How can an antibody grip a helical surface where charged side chains, many of them acidic, lie among nonpolar ones? It has to cover the oily patches without leaving the charges short of water or partners. The target here is the UPF0437 protein asl1434 from Nostoc sp., and the binder is an antibody Fv.

Target sequence: MQVEETSIEEIQTKIKRLNSKAGQMKMDLHDLAEGLPTDYTQLMDVAAATYEIYRQLDELKQELKKLENAK

Starting design: VH: EVQLVQSGAEVKKPGSSVKVSCKASGGTKYFIEFSWVRQAPGQGLEWMGGINLISDTANYAQKFQGRVTITADESTSTAYMELSSLRSEDTAVYYCARVFLDPPEGNWYIDSWGQGTLVTVSS VL: NFMLTQPHSVSESPGKTVTISCTRSSGSFESNPAYWYQQRPGSAPTTVIYRNSHRPSGVPDRFSGSIDSSSNSASLTISGLKTEDEADYYCQSYDSSLNRLVFGGGTKLTVL

A model of the two together, with the target as the first chain:
Amino acid sequence: MQVEETSIEEIQTKIKRLNSKAGQMKMDLHDLAEGLPTDYTQLMDVAAATYEIYRQLDELKQELKKLENAK
Amino acid sequence: EVQLVQSGAEVKKPGSSVKVSCKASGGTKYFIEFSWVRQAPGQGLEWMGGINLISDTANYAQKFQGRVTITADESTSTAYMELSSLRSEDTAVYYCARVFLDPPEGNWYIDSWGQGTLVTVSS
Amino acid sequence: NFMLTQPHSVSESPGKTVTISCTRSSGSFESNPAYWYQQRPGSAPTTVIYRNSHRPSGVPDRFSGSIDSSSNSASLTISGLKTEDEADYYCQSYDSSLNRLVFGGGTKLTVL
Repeated sequence: MQVEETSIEEIQTKIKRLNSKAGQMKMDLHDLAEGLPTDYTQLMDVAAATYEIYRQLDELKQELKKLENAK
Repeated sequence: EVQLVQSGAEVKKPGSSVKVSCKASGGTKYFIEFSWVRQAPGQGLEWMGGINLISDTANYAQKFQGRVTITADESTSTAYMELSSLRSEDTAVYYCARVFLDPPEGNWYIDSWGQGTLVTVSS
Repeated sequence: NFMLTQPHSVSESPGKTVTISCTRSSGSFESNPAYWYQQRPGSAPTTVIYRNSHRPSGVPDRFSGSIDSSSNSASLTISGLKTEDEADYYCQSYDSSLNRLVFGGGTKLTVL
């Protein structure tokens, strides 16, 4: 199980990093909304980046669950 | 609108390396992926690889694996492509490109291209 | 792990209509859509069709895209040809199994 535990730790580290990025992105979304109509041209880019962070988080969480259930 | 500005043309000798930069500007810093595509004289477009800024991972076409390194500096919104062990067939225009997510299918396409960087490898 | 095949060249007269084909060797454009890029001589490519049939803002409505599942192909159609349409055209699709962009070989359009 040492190899699976190392892979689990690597995925958990990636999840922690992405959760940090998601937190910063939430703040960026809030700041953008407070400043509208200023910088409205950034809305699509901010939304796409936020969407991709959560899409990757969902993939990692599914992968983690799969590895933890592999026994 | 996002603009991708690449470093200037280079002339290189066989066996050397080249590093091309690509700086994004024009009001956004929210990039998901940069891709590098080259075009040899009279030839078509050839995907070399890309870097996903969300995952901090690079993916390379098999043809270039071991010779290409793609990196990014998020603080300056700049991507880099370094190609080593240059040969004459590496003479090409090298394009950087912004790759954008096309929901709902989760497909990826290029929505912005840099102006291109000519790299000439003369022997 | 699939290929996109385009004719090497096509030509047609101003004011007429041309269609450029893109045939995929496996998979489907329903699952992984076609994207089309125009490259004029000496210039970087630009997107003229995304997601099989959609035009970006600023692309004239004489540019259209379609797919045909029976032939496993995508088509770029340009009506009312103008001399400024003379360019190379590339189709592209995404290979999700290898996480890579796949380009067709390109088609040189000559407007005679």

All structures and outcomes here are computed predictions about the interface, not measurements. Binder residues are marked VH or VL, and unmarked residues are the target's. Numbering runs sequentially along each chain.

Problem: VH G27 only grazes target Q42, and VH N52 hydrogen-bonds to Q56. Is the VH G27L+N52D variant worth pursuing for binding?

Solution: Not for binding, which is predicted to stay about the same, so the start remains the running best. The leucine lies against Q42 and D45, and the aspartate keeps the Q56 bond but sits near acidic E52. Elsewhere, VH K29 gains a salt bridge to D28 while VH Y30 loses its hydrogen bond there, so gains and losses may cancel.

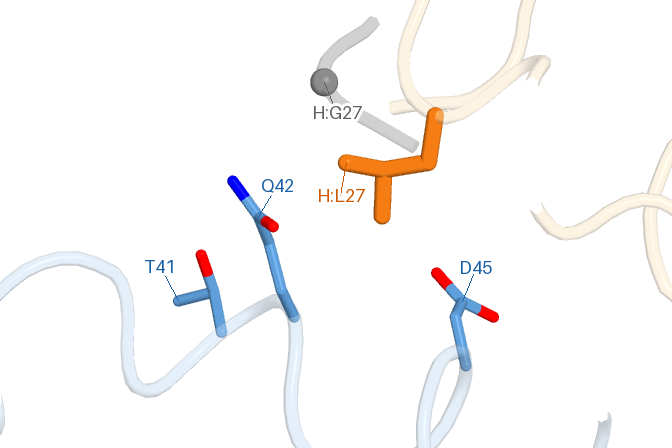
VH G27L is shown with the old side chain gray, the new one orange, and target T41, Q42 and D45 blue. Throughout, dashed lines are the polar contacts of just the one model drawn; only those that persist from model to model count as bonds in the text.

Problem: VH T28 hydrogen-bonds to and rests against target D45, while VH S55 brushes Q56. Is VH T28N+S55Q expected to keep, gain or lose binding?

Solution: It is likely to lose binding, and is dropped. No reliable pose emerges, so a disturbed bond to D45 is only a guess.

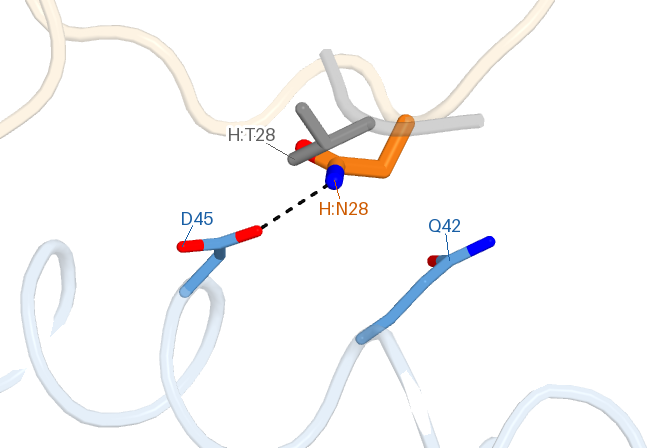
VH T28N is shown with target Q42 and D45.

Problem: VL H54, in CDR-L2, has no steady contact with the target. True or false: VL H54Y is predicted to make a weaker binder.

Solution: False; predicted binding barely shifts, and the histidine stays. The tyrosine also finds no lasting partner, which may explain this, although a few VH contacts rearrange.

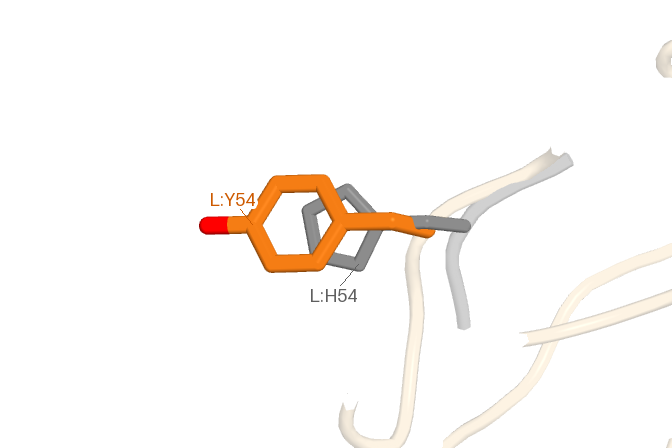
VL H54Y is shown, with no target residue near enough to draw.

Problem: VH S55 grazes target Q56, VH R98 forms a salt bridge with D45, and VH L101 leans on Y51. Relative to the running best, would VH S55L+R98N+L101V be expected to raise or lower binding?

Solution: Lower it, most likely, so none is kept. The complex cannot be modelled confidently. Asparagine cannot supply arginine's charge, a plausible cost, though the other mutations may contribute.

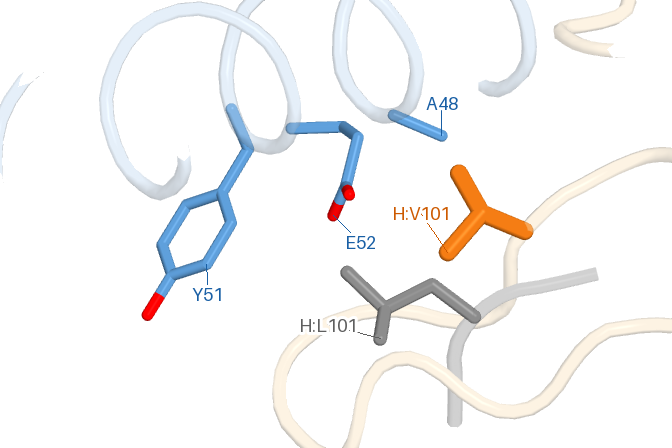
VH L101V is shown with target A48, Y51 and E52.

Problem: VH Y30, in CDR-H1, covers target M25, D28, D45 and V46 and hydrogen-bonds to D28. VH L53 has a backbone hydrogen bond with K21. Is VH Y30R+L53Y worth pursuing?

Solution: No, it is predicted to bind far worse and is discarded. Its pose is uncertain, but a flexible, charged arginine may be a poor substitute for a ring lying on methionine and valine.

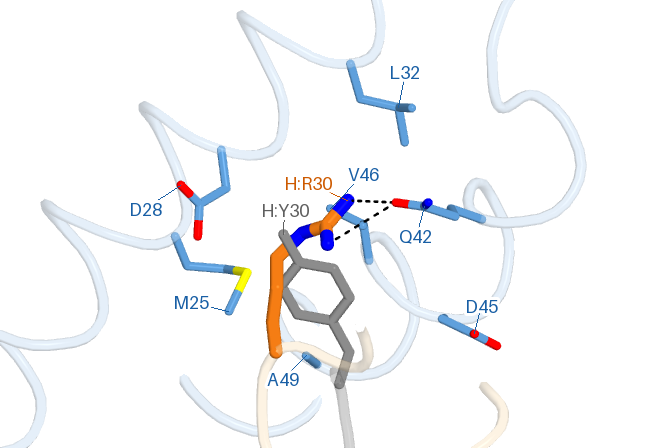
VH Y30R is shown with target residues including M25, D28, D45 and V46.

Problem: VH G27 scarcely reaches target Q42, and VH V99, in CDR-H3, makes no stable contact. Is VH G27L+V99D predicted to keep, gain or lose binding?

Solution: It is likely to gain binding, and becomes the running best. The leucine packs against Q42 and D45, while the aspartate has no steady partner. VH K29 pairs with D28, VH Y30 reaches A49 and VH F100 reaches M44, though VH T28 loses its packing on D45. Leucine plausibly covers surface that glycine leaves bare, but neither mutation is tested alone.

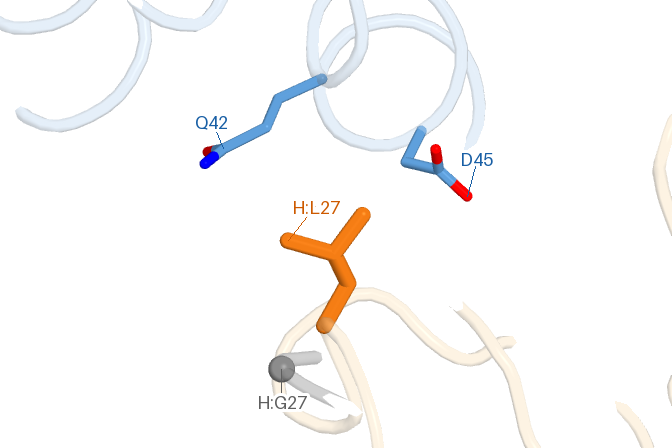
VH G27L is shown with target Q42 and D45, the old binder laid onto the new pose.

Problem: VH Y30 now spans target M25, D28, D45, V46 and A49, while VH P104 holds no lasting contact. True or false: VH Y30H+P104L weakens predicted binding.

Solution: True, predicted binding becomes far weaker, and the running best stands. There is no trustworthy pose to inspect. Histidine may be too small and polar for this patch, and removing proline may also loosen CDR-H3.

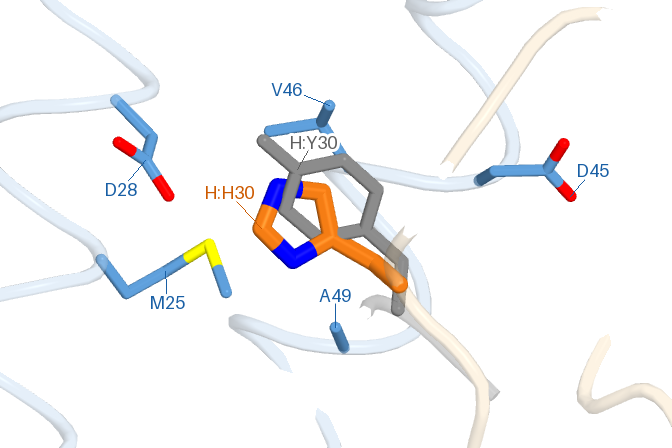
VH Y30H is shown with target M25, D28, D45, V46 and A49.

Problem: VH E33 has no steady target partner, and VH N52, in CDR-H2, hydrogen-bonds to Q56. Would VH E33R+N52D be expected to raise or lower binding?

Solution: Raise it, most likely, and both are carried forward. The aspartate keeps the Q56 bond despite nearby target E52, the arginine makes no stable contact, and VH I54 gains packing on L18. Replacing glutamate with arginine may offset the new negative charge near an acidic surface.

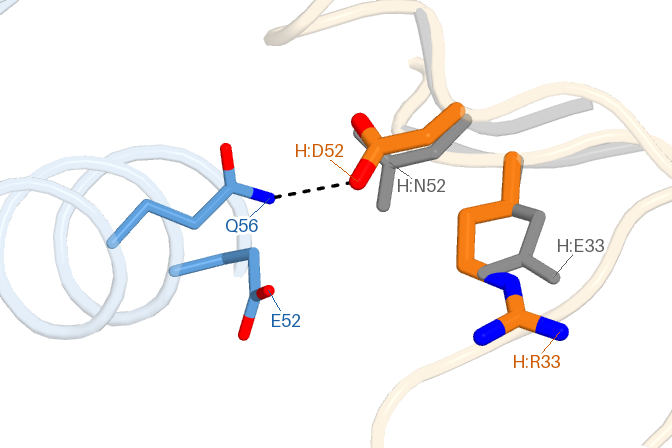
VH E33R+N52D is shown with target E52 and Q56.

Problem: VH I32 sits against target A48, A49 and E52. Is VH I32W worth pursuing for binding?

Solution: No, modelled binding is far worse, so isoleucine stays. No dependable pose is found. The small alanines probably let the helix approach closely, leaving too little room for tryptophan.

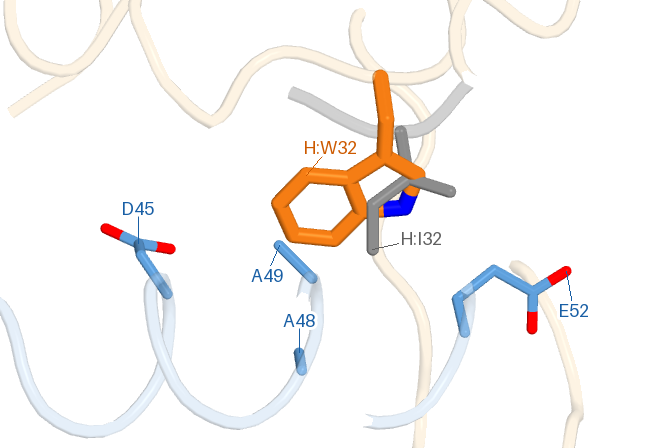
VH I32W is shown with target D45, A48, A49 and E52.

Problem: VH P103, in CDR-H3, rests on target Y51. Is VH P103I expected to keep, gain or lose binding?

Solution: It is likely to keep it, and the running best is unchanged. The isoleucine makes no steady contact, but VH P104 takes up Y51 through packing and a backbone hydrogen bond, perhaps compensating.

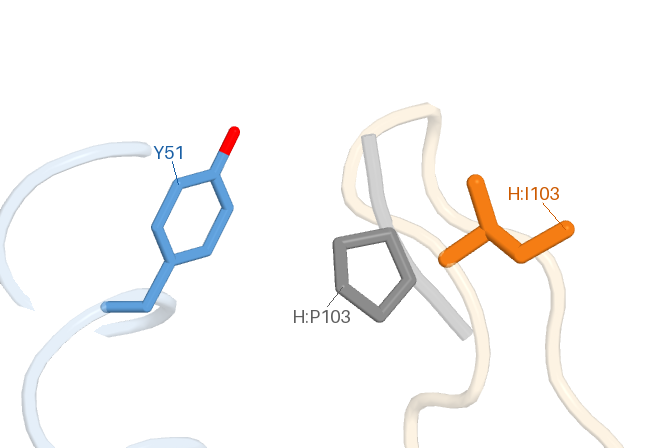
VH P103I is shown with target Y51.

Problem: VH P103 touches target Y51, whereas VH F31 and VL H54 lack stable contacts. True or false: VH F31I+P103I with VL H54E is expected to make a weaker binder.

Solution: False; computed binding hardly moves, and the variant is not adopted. VH I103 meets A48 and Y51, while the other new residues remain unengaged. VH I32 loses A48, so one contact may simply replace another.

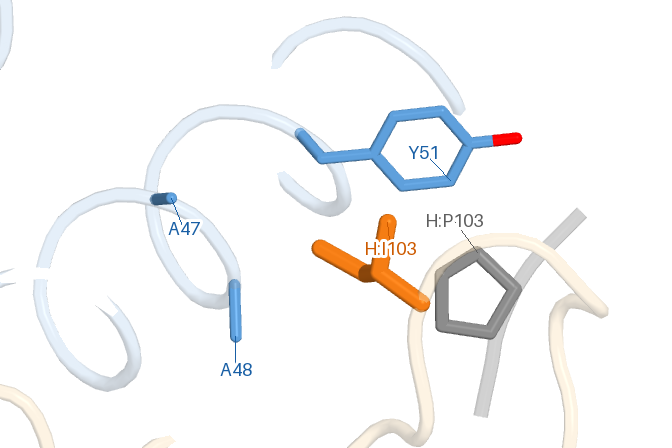
VH P103I is shown with target A47, A48 and Y51.

Problem: VH Y30 covers its broad patch and hydrogen-bonds to target D28, and VH W108 lies against E52. Relative to the running best, would VH Y30L+W108K be expected to raise or lower binding?

Solution: Lower it, most likely, so both aromatics stay. The leucine retains only M25 and V46. The lysine forms a salt bridge with E52 but approaches positive R55. Despite some new contacts elsewhere, VH L27 loses its packing and VH K29 its salt bridge, suggesting that a looser CDR-H1 outweighs the new ion pair.

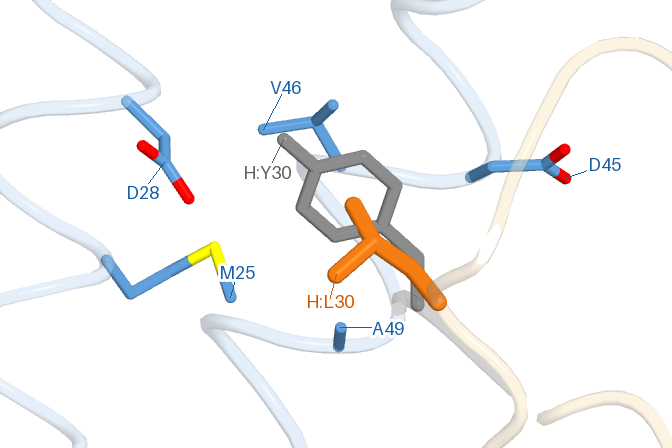
VH Y30L is shown with target M25, D28, D45, V46 and A49.

Problem: VH P103 rests on target Y51, while VH F31 and VL P33, in CDR-L1, have no regular partners. Is VH F31I+P103I with VL P33A worth pursuing?

Solution: Yes, it is predicted to bind slightly better, and becomes the running best. VH I103 again meets A48 and Y51 as VH I32 releases A48, and neither VH I31 nor VL A33 engages the target. The same VH pair is neutral alongside VL H54E, so the contacts do not explain this small gain.

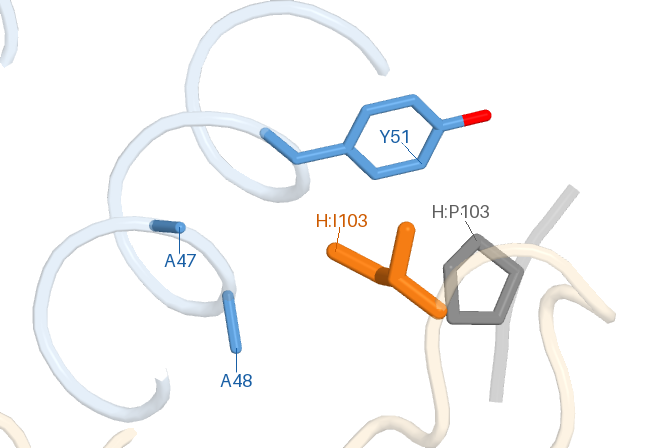
VH P103I is shown beside target A47, A48 and Y51.

Problem: VH L27 lies against target Q42 and D45, and VH D52 bonds to Q56 near E52. Is the reversion VH L27G+D52N expected to keep, gain or lose binding?

Solution: It is likely to lose binding, and is set aside. Asparagine hydrogen-bonds to both E52 and Q56, but glycine holds nothing, VH I54 leaves L18, and A48 passes from VH I103 to VH I32. The lost packing seems to matter more than the added bond.

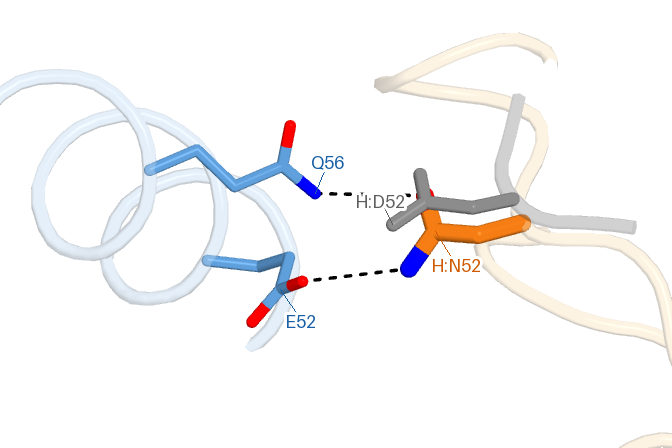
VH D52N is shown with target E52 and Q56.

Problem: VH S55 skims target R17 and Q56, and VH R98 pairs with D45. True or false: VH S55D+R98Y weakens modelled binding.

Solution: True, it is predicted to be far weaker and is not kept. The aspartate only brushes Q56, and the tyrosine offers D45 a hydrogen bond in place of the salt bridge. A neutral donor probably serves this carboxylate less well, and the added acid may compound the loss.

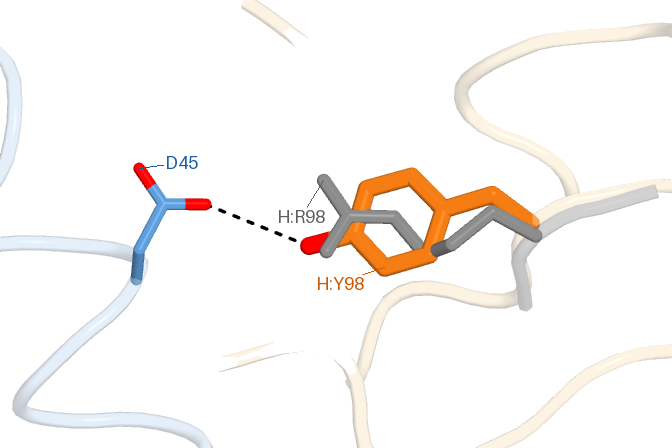
VH R98Y is shown with target D45.

Problem: VH L27 covers target Q42 and D45, while VL H54 and VL Y94 make no steady contact. Would VH L27G with VL H54K+Y94W be expected to raise or lower binding?

Solution: Lower it, most likely, and the running best holds. Glycine just grazes D45, VH K29 loses its bridge to D28, and neither new VL residue engages. This again suggests that leucine helps seat CDR-H1.

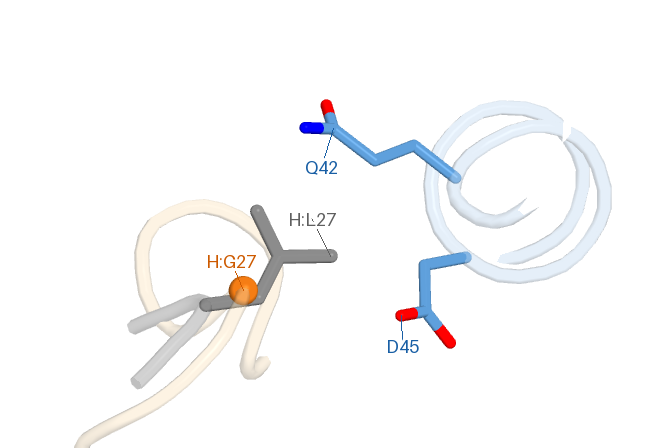
VH L27G is shown with target Q42 and D45.

Problem: VH D102, in CDR-H3, has no persistent contact with the target. Is VH D102E worth pursuing for binding?

Solution: Yes, it is predicted to bind better, and becomes the running best. Glutamate keeps the charge and adds one methylene, yet it too lacks a steady partner, and VH L101 loses its packing on Y51. The gain belongs to this mutation, but the contacts do not account for it.

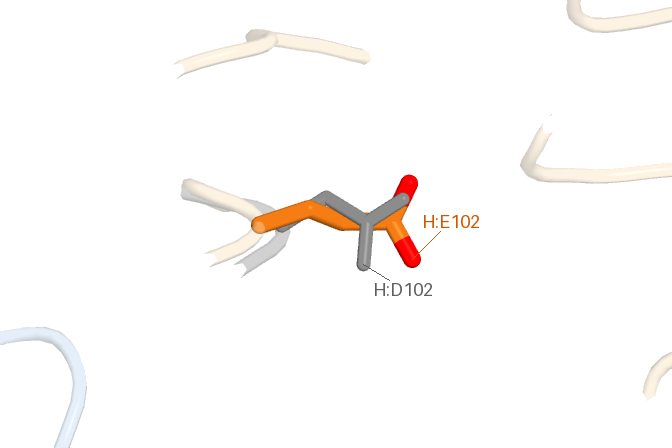
VH D102E is shown, with no target residue near enough to draw.

Problem: VH L27 rests on target Q42 and D45, VH D52 bonds to Q56, and VL N99 has no stable contact. Is VH L27G+D52N with VL N99K predicted to keep, gain or lose binding?

Solution: It is likely to lose a great deal, and is dropped. Glycine makes no lasting contact, asparagine bonds to E52 and Q56, and lysine merely brushes E59. VH K29 loses D28, and VH I54 loses R17 and L18. Loosening both CDR-H1 and CDR-H2 may outweigh the contacts gained elsewhere.

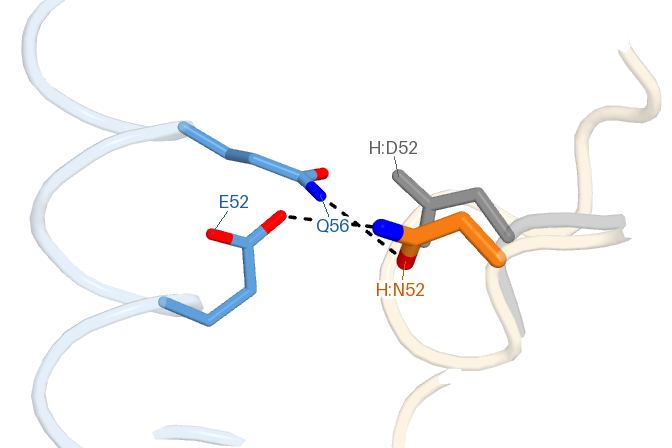
VH D52N is shown beside target E52 and Q56.

The best design overall carries VH G27L+F31I+E33R+N52D+V99D+D102E+P103I and VL P33A. Its interface is modelled confidently, and its predicted binding is far better than that of the start.

Final design: VH: EVQLVQSGAEVKKPGSSVKVSCKASGLTKYIIRFSWVRQAPGQGLEWMGGIDLISDTANYAQKFQGRVTITADESTSTAYMELSSLRSEDTAVYYCARDFLEIPEGNWYIDSWGQGTLVTVSS VL: NFMLTQPHSVSESPGKTVTISCTRSSGSFESNAAYWYQQRPGSAPTTVIYRNSHRPSGVPDRFSGSIDSSSNSASLTISGLKTEDEADYYCQSYDSSLNRLVFGGGTKLTVL

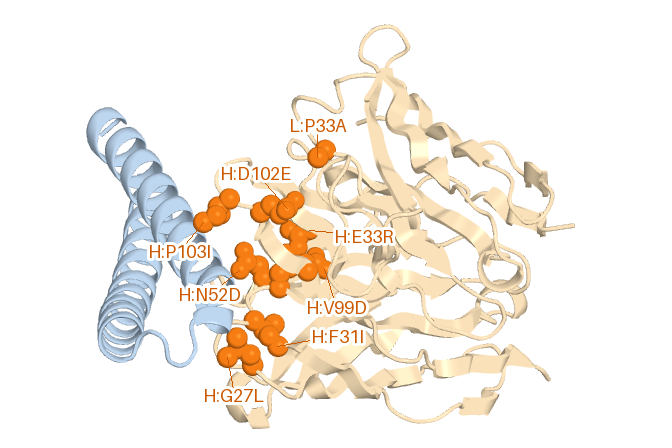
The final complex is shown with the target pale blue, the binder pale orange, and side chains that differ from the start as orange spheres.

The predictions favor an interface carried by VH. In CDR-H1, they prefer leucine at VH 27 against target Q42 and D45, tyrosine at VH 30 to cover M25 and V46 while bonding to D28, and a moderately sized isoleucine at VH 32. In CDR-H2, VH D52 bonds to Q56 and nonpolar VH I54 covers L18 and I53. In CDR-H3, hydrophobic VH F100, VH L101, VH I103, VH P104 and VH W108 line the helix from M44 to E52. Salt bridges join VH R98 to D45, VH K29 to D28 and framework VH E74 to K21. Glutamate is favored over aspartate at VH 102, despite having no steady contact.

The clearest thing to avoid is tryptophan's bulk at VH 32. Variants that replace VH Y30, remove the charge of VH R98 or return VH L27 to glycine also consistently lose predicted binding, though each carries other mutations. Where a new polar bond comes at the expense of established packing, the predictions favor keeping the packing.